An exposed phenylalanine marked one edge of the site on the target, a DUF47 domain-containing protein from Thermoleophilia. Beyond it, a loop with two glycines led into a helix that began hydrophobic and turned charged. The binder was a 76-residue miniprotein that met this surface with three helices.

Target sequence: MAVLGRAPNQRTFFALLQEAGANAESATDKLDRLMRTWPDEHELRAEVKQLEEEGDRITHDILHQLHATTNTPLDREDIHALAVALDDVVDYTEEAADVLGLYKIEAPMEQAVELTGVLRDAGREVAKALDKLDTMSELDSHVLELDRLEDEGDRISRQALVSLFSGGIDPMVVIRWKDVFERLEQGIDACERVAHLLEGIVVKRS

Starting binder: MAKGYEDLSEEEKEYLREWDKDPEYAEFFLAVARADVEESGDKENARFYLSYAEKSVEFNDGKSAPVVEAIRELLQ

The predicted pose of the binder on its target:
Amino acid sequence: MAVLGRAPNQRTFFALLQEAGANAESATDKLDRLMRTWPDEHELRAEVKQLEEEGDRITHDILHQLHATTNTPLDREDIHALAVALDDVVDYTEEAADVLGLYKIEAPMEQAVELTGVLRDAGREVAKALDKLDTMSELDSHVLELDRLEDEGDRISRQALVSLFSGGIDPMVVIRWKDVFERLEQGIDACERVAHLLEGIVVKRS
Amino acid sequence: MAKGYEDLSEEEKEYLREWDKDPEYAEFFLAVARADVEESGDKENARFYLSYAEKSVEFNDGKSAPVVEAIRELLQ
């Protein structure tokens, strides 16, 4: 039996959120590769920027459809908050790539490599969770993993600050690395916000 | 090479302008300057951070002035 629920050719809010999740996963994957291969793959910065621009378009489409739609499958507030959090993941990812590109370094700090790995893993987990949002299945495991990744990111960020406080380091080097770490941490925090929004959605539907 | 604020390029100064508006960045300069003095004895590098904090006073309505005084005390 076919399940009928929407006009032909209209993407559902679930499909749009899945696209936003896939976009965030792609952006964080590319930032991780950019960091790990620095400085060899210059084109990855432009690819992250392109993904940020695509993410902006997806966010615009979600918000436009919210304005045009009277009945939504989730609270409108939750759809809006999810769209904003996913946009933030990609925005902070692109900002980190941009700041990184201003450095003429041979290799990034160890903690930067580790933290982009955490962000990549969080982006993947967000995408997996959003793939399951329409059925509400197994969301608890993704929420728990995103909470763990945020804790891991916090730990690595503190180690990075300890490294920057070692003394005798050029102030501009310290400032630029602190700026990169702040963007990475903000991206991971945005992924955790997605997890908390998903928890709230589950509670509302229980 | 480490340098004071006045020796920064125009691009570096432009990069810092959003930082200068945020008094929390001045607190970061104090923390790093304290580590320079207390952990490594590098008062020269701490003076570079002082110059950055002094400039930030102009951009945050004087909110970082206590930070500047704290760094000056470290350097006494």

All structures and outcomes here were computed, so they are plausible predictions that no experiment has checked.

At the start, the binder's Phe28, Ala31, Val32 and Ala35 surrounded that phenylalanine, target Phe165. Binder Asp36, Asn45 and Tyr49 hydrogen-bonded to the backbone of the target loop, while the binder's first helix lay along target Met172, Ile175 and Asp179.

With Leu8→Met and Tyr49→His, the complex was predicted to form far less readily. Leu8, in the binder's opening loop, had rested on target Met172, and Tyr49, in the third helix, had touched target Pro171 while bonding to the Ile169 backbone. No reliable pose emerged. Histidine may have been too short for that bond, though either mutation could have been responsible.

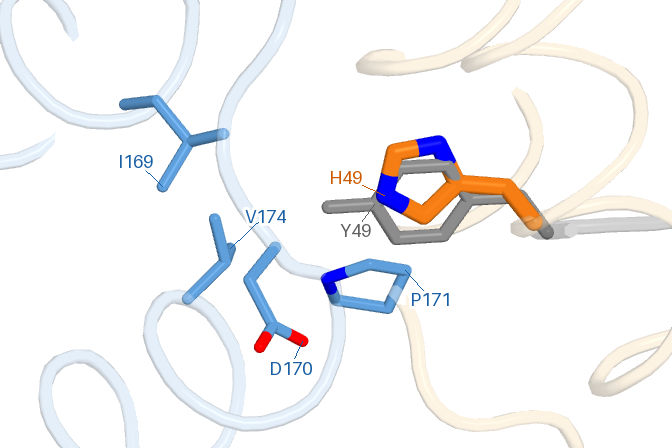
Binder Tyr49→His, laid onto the earlier pose near target Ile169 and Pro171, with the old side chain gray, the new one orange and target residues blue. Here and below, any dashes link polar atoms that lie close in one sampled model; the text counts only contacts that most of the models share.

For the Phe28→Val and Tyr52→Leu candidate, computed binding strength shrank sharply. Phe28, in the second helix, had reached target Phe165, Val174 and Lys178, and Tyr52, in the third, had covered target Pro171 and Ile175. The binder could no longer be placed with confidence, perhaps because two smaller side chains left too much surface uncovered.

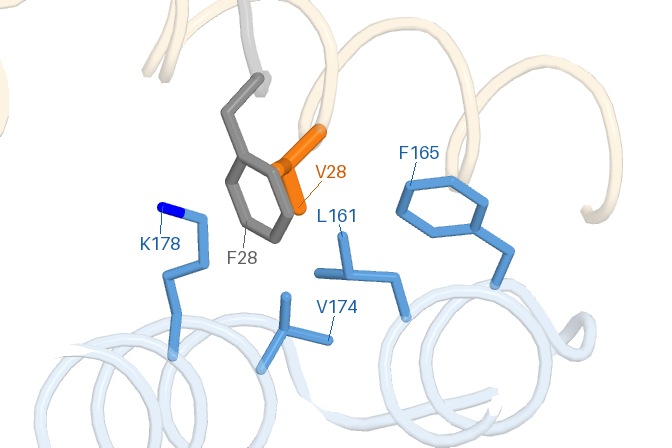
Binder Phe28→Val beside target Phe165, Val174 and Lys178.

Carrying Ala31→Phe and Ser40→Thr, both in the second helix, the binder was expected to bind far worse than the running best. Ala31 had sat against target Phe165, while Ser40 had only grazed target Gly167 and Gly168. The new pose was uncertain, but a ring in place of a methyl group plausibly crowded Phe165.

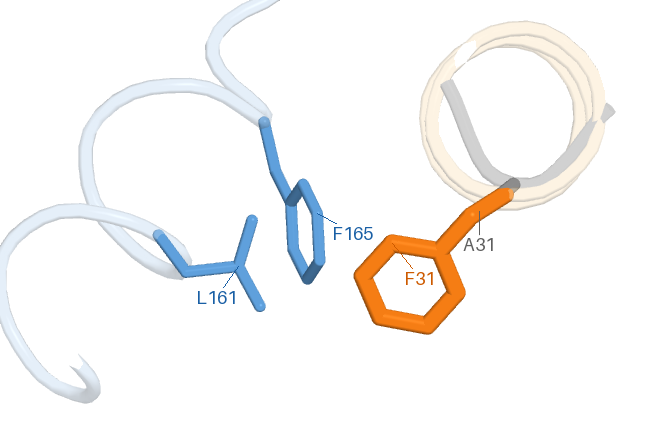
Binder Ala31→Phe beside target Leu161 and Phe165.

Phe28→Leu with Ser40→Ala left predicted affinity about as it was. Leucine kept the phenylalanine's partners, suggesting that aromaticity was dispensable there, and Ala40 settled against target Gly167. Elsewhere, binder Glu12 gained a salt bridge to target Arg176, and binder Ala35 lost target Phe165. Neither mutation was carried forward from this candidate.

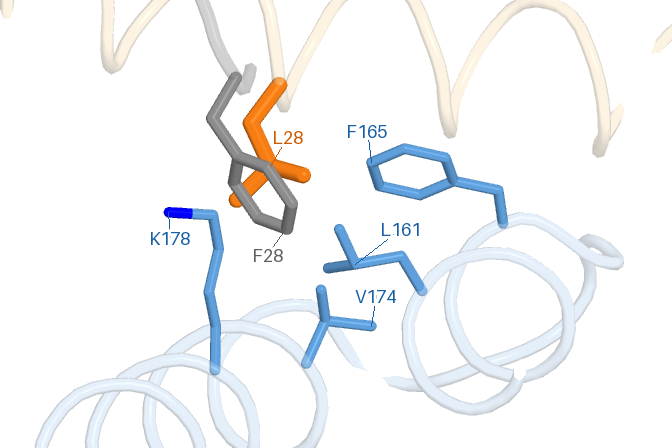
Binder Phe28→Leu among target Phe165, Val174 and Lys178.

The model suggested that Ala2→Val and Trp19→Gln hardly affected recognition of the target. Binder position 2 shifted from target Asp170 to Pro171. In the first helix, glutamine gave up tryptophan's packing against target Ile175, Lys178 and Asp179 but hydrogen-bonded to Arg183. Together with rearranged contacts nearby, that may have offset the loss. The starting design remained the running best.

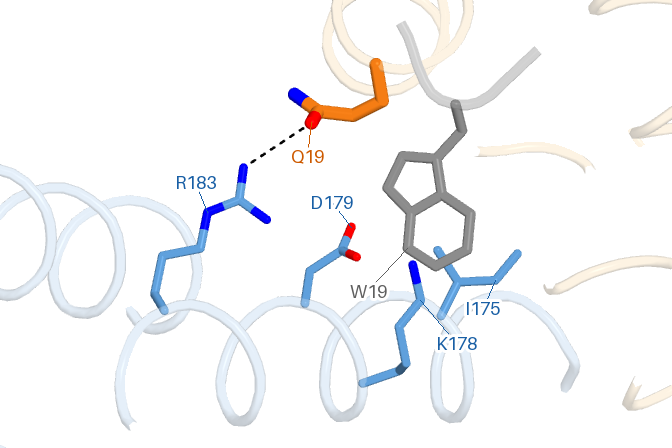
Binder Trp19→Gln with target Ile175, Lys178, Asp179 and Arg183.

The complex with the Phe28→Gly and Tyr52→His candidate was modelled as far less tight than the running best, and had no dependable geometry. Glycine removed the side chain facing target Phe165 and tends to destabilize helices, while histidine offered target Pro171 and Ile175 a smaller, more polar ring. Either could have mattered.

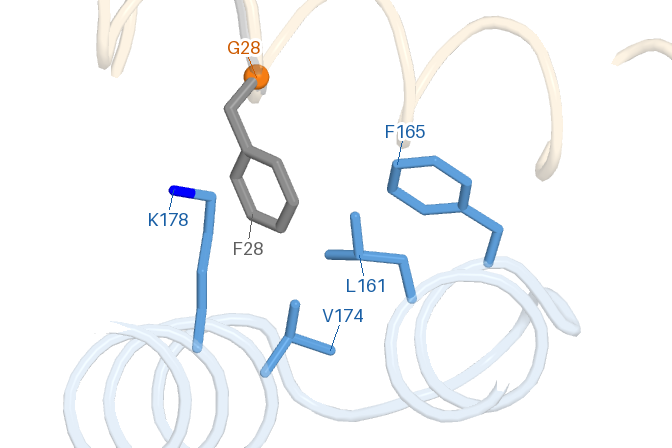
Binder Phe28→Gly, laid onto the earlier pose near target Phe165 and Val174.

When the binder underwent Glu12→Pro and Leu16→Met, its complex was predicted to form much less readily. Both original residues had touched target Met172 from the first helix, and Leu16 had also reached Ile175. With no trustworthy pose to inspect, the likelier suspect was proline, which interrupts a helix's backbone hydrogen bonds.

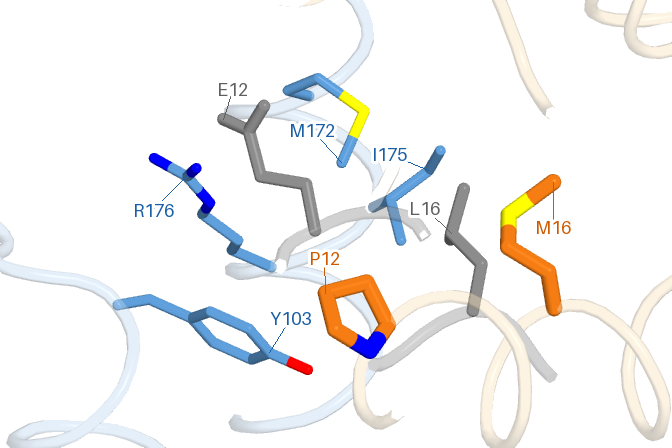
Binder Glu12→Pro and Leu16→Met near target Met172, Ile175 and Arg176.

For Glu12→Val with Phe28→Tyr, computed binding strength fell steeply, and the binder's placement became unclear. Valine, a poor helix former, replaced a contact with target Met172. Tyrosine added a hydroxyl that may have fitted badly beside target Phe165 and Val174.

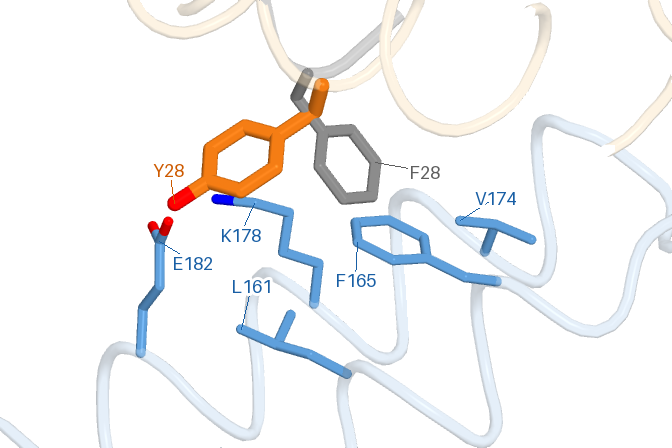
Binder Phe28→Tyr, laid onto the earlier pose near target Phe165, Val174 and Lys178.

Carrying Ala2→Tyr and Val32→Leu, the binder was expected to bind much worse than the running best. Ala2 had lain against target Asp170, and Val32 against target Phe165. Both replacements were larger, so crowding was a reasonable guess, though no convincing pose was available to confirm it.

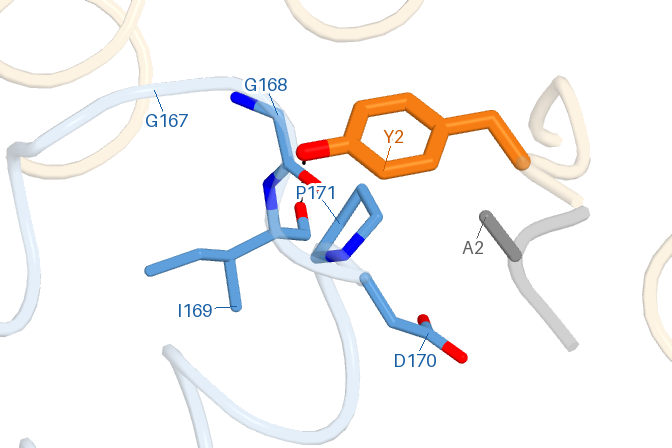
Binder Ala2→Tyr near target Asp170 and Pro171.

Glu12→Ala with Phe28→Ser greatly weakened predicted affinity and left the pose unresolved. Alanine offered less surface to target Met172, and small, polar serine was probably a poor substitute for the ring against target Phe165 and Val174. Of the replacements tried at binder position 28, only leucine had appeared in a candidate that held its ground.

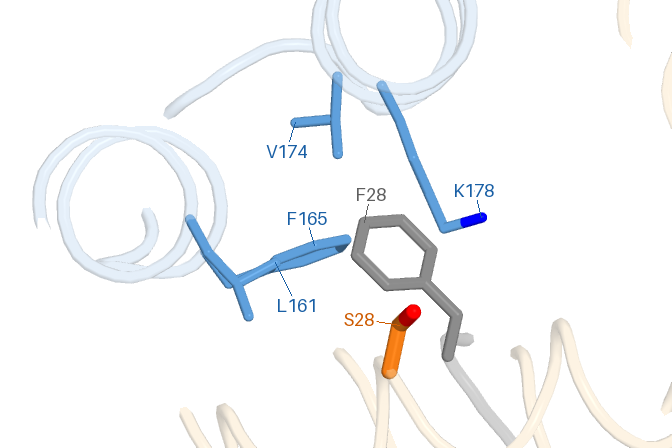
Binder Phe28→Ser facing target Phe165, Val174 and Lys178.

The model suggested that Glu39→Asn and Ser40→Ala enhanced recognition of the target, and this candidate became the running best. Glu39, in the second helix, had made no steady contact, whereas Asn39 hydrogen-bonded to the backbone of target Phe165. Ala40 again nestled against target Gly167. Both suited a stretch of accessible main chain, but neither was tested alone.

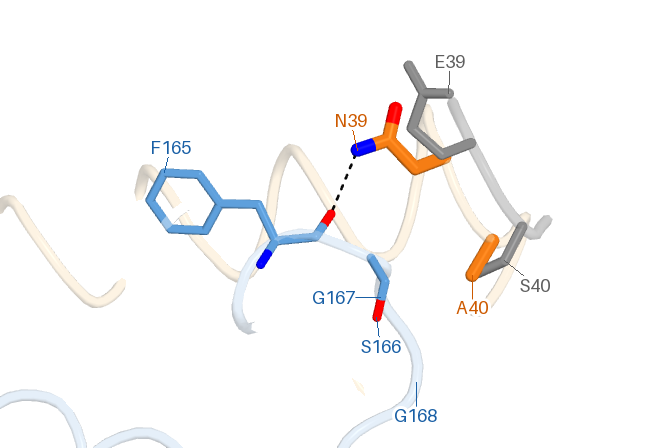
Binder Glu39→Asn and Ser40→Ala along target Phe165, Ser166, Gly167 and Gly168.

The complex with the Asp36→Thr and Tyr49→Met candidate was modelled as far looser than the new running best. Asp36 had bonded from the second helix to the backbone of target Gly168, and Tyr49 had leaned on target Pro171. No firm pose resulted. Threonine may have missed that bond, and methionine lacked a flat face for the proline.

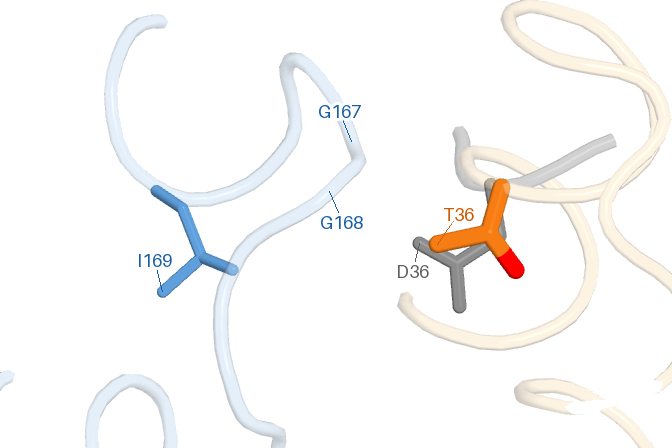
Binder Asp36→Thr beside target Gly167, Gly168 and Ile169.

With Trp19→Tyr and Tyr49→Leu, the complex was predicted to form far less readily. Yet Tyr19 kept the hydrogen bond that tryptophan now made to target Asp179, and Leu49 still touched target Pro171. Binder Ala2 and Asn45 lost their packing against the target loop, while binder Asn45 and Phe48 gained Pro171. These modest shifts did not explain so large a drop.

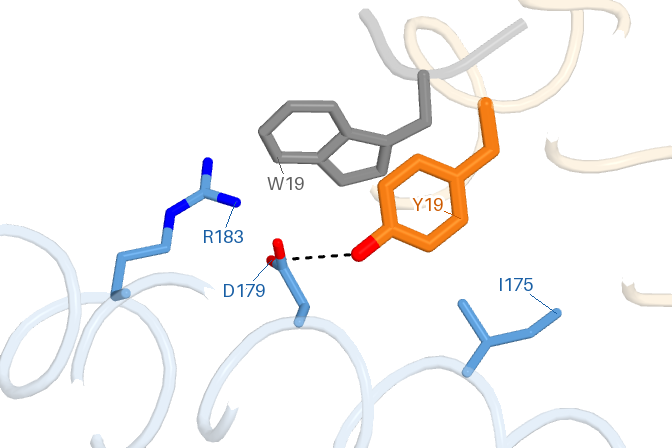
Binder Trp19→Tyr with target Ile175, Asp179 and Arg183.

For the Ala2→Thr and Tyr25→Trp candidate, computed binding strength shrank. Binder position 2 moved from target Asp170 to Pro171. In the second helix, tryptophan lay against target Ile175 and Lys178 but gave up tyrosine's hydrogen bond to Glu182, possibly an unfavorable trade.

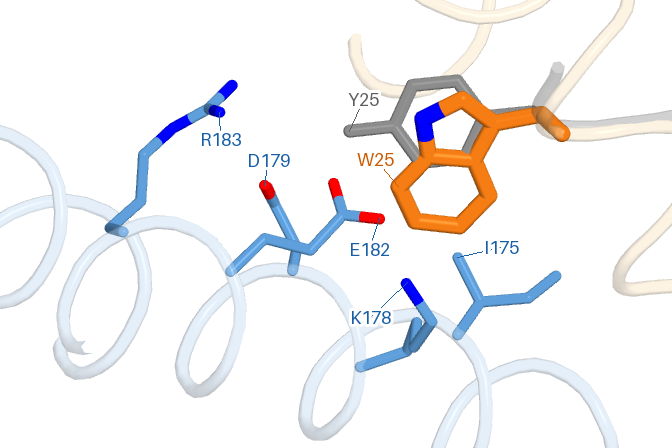
Binder Tyr25→Trp near target Ile175, Lys178 and Glu182.

Carrying Asn39→Trp and Asn45→Trp, the binder was expected to bind far worse than the running best. Asn39 had bonded to the target backbone at Phe165, and Asn45, from the third helix, at Ile169. Bulky indoles probably could not reproduce those close polar contacts, and no credible pose was found.

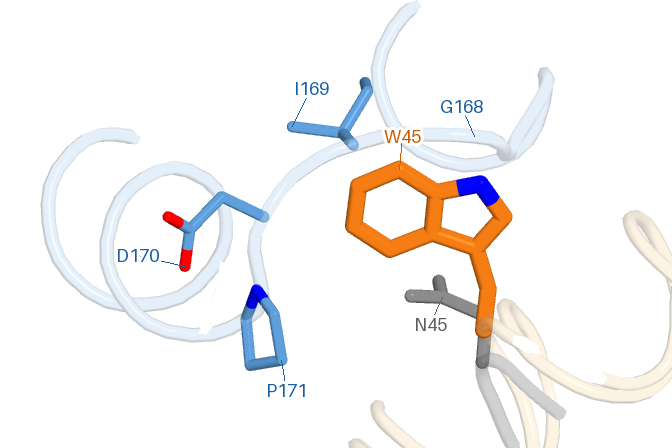
Binder Asn45→Trp beside target Gly168, Ile169, Asp170 and Pro171.

Glu12→Asp with Phe29→Leu greatly improved predicted affinity, and both mutations joined the running best. Asp12 stayed against target Met172 and added a salt bridge to Arg176. Leu29, in the second helix, only brushed target Ile175, where phenylalanine had packed. Binder Tyr15 shifted from target Leu102 to Met172, and binder Phe48 reached target Pro171. The charge pair may have helped, or the smaller leucine may have let the helices settle, but their effects could not be separated.

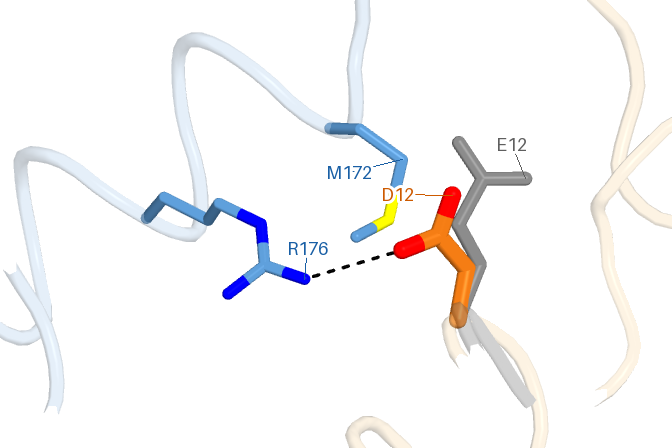
Binder Glu12→Asp with target Met172 and Arg176.

The complex with the Tyr25→Phe and Ala35→Leu candidate was modelled as much less tight than the running best. Phe25 kept the contact that tyrosine now made with target Ile175, and Leu35 still met target Phe165. However, binder Ala2, Asn45 and Tyr49 lost contacts with the target loop, and binder Asp22 came close to the like-charged target Glu182. The larger leucine may have tilted the binder, though the missing hydroxyl could also have contributed.

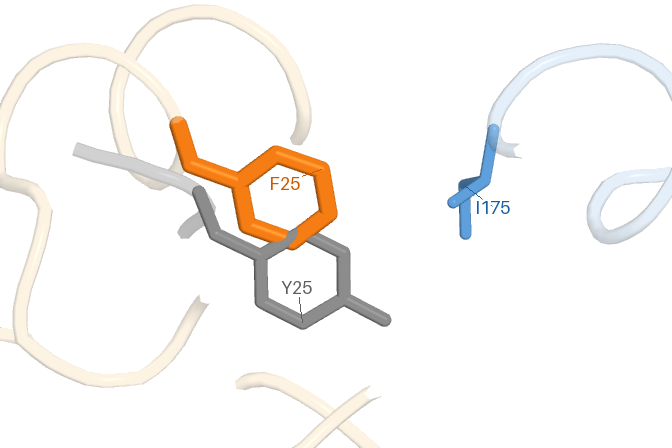
Binder Tyr25→Phe beside target Ile175.

The best design overall therefore carried Glu12→Asp, Phe29→Leu, Glu39→Asn and Ser40→Ala, and was predicted to bind far better than the start.

Final binder: MAKGYEDLSEEDKEYLREWDKDPEYAEFLLAVARADVENAGDKENARFYLSYAEKSVEFNDGKSAPVVEAIRELLQ

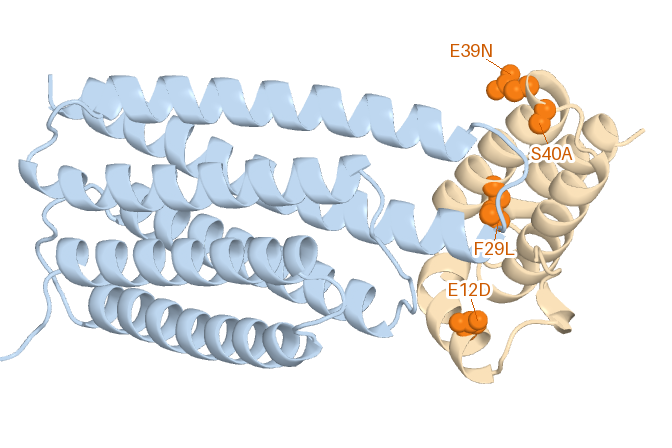
The whole final complex, with the target pale blue, the binder pale orange and the side chains that differ from the start as orange spheres.

Around target Phe165, the predictions favored phenylalanine or leucine at binder position 28, flanked by compact Ala31, Val32 and Ala35. Along the target loop, they favored Asp36, Asn45 and Tyr49 for backbone hydrogen bonds, with a small Ala40 against target Gly167. Asn39 arrived with an improvement, although its bond did not persist in the final interface.

On the target helix, they favored aromatic Phe48, Tyr49 and Tyr52 over target Pro171, and Leu8, Leu16, Trp19 and Tyr25 across target Met172 and Ile175, with leucine nearby at binder position 29. At the charged end, binder Asp12 paired with target Arg176, and binder Tyr15 bonded to target Asp179. The predictions disfavored small or polar residues at position 28, extra bulk beside Phe165 or the loop, proline in the first helix, and replacement of Tyr49 or Tyr52. Because every candidate carried two mutations, each of these preferences remained an inference.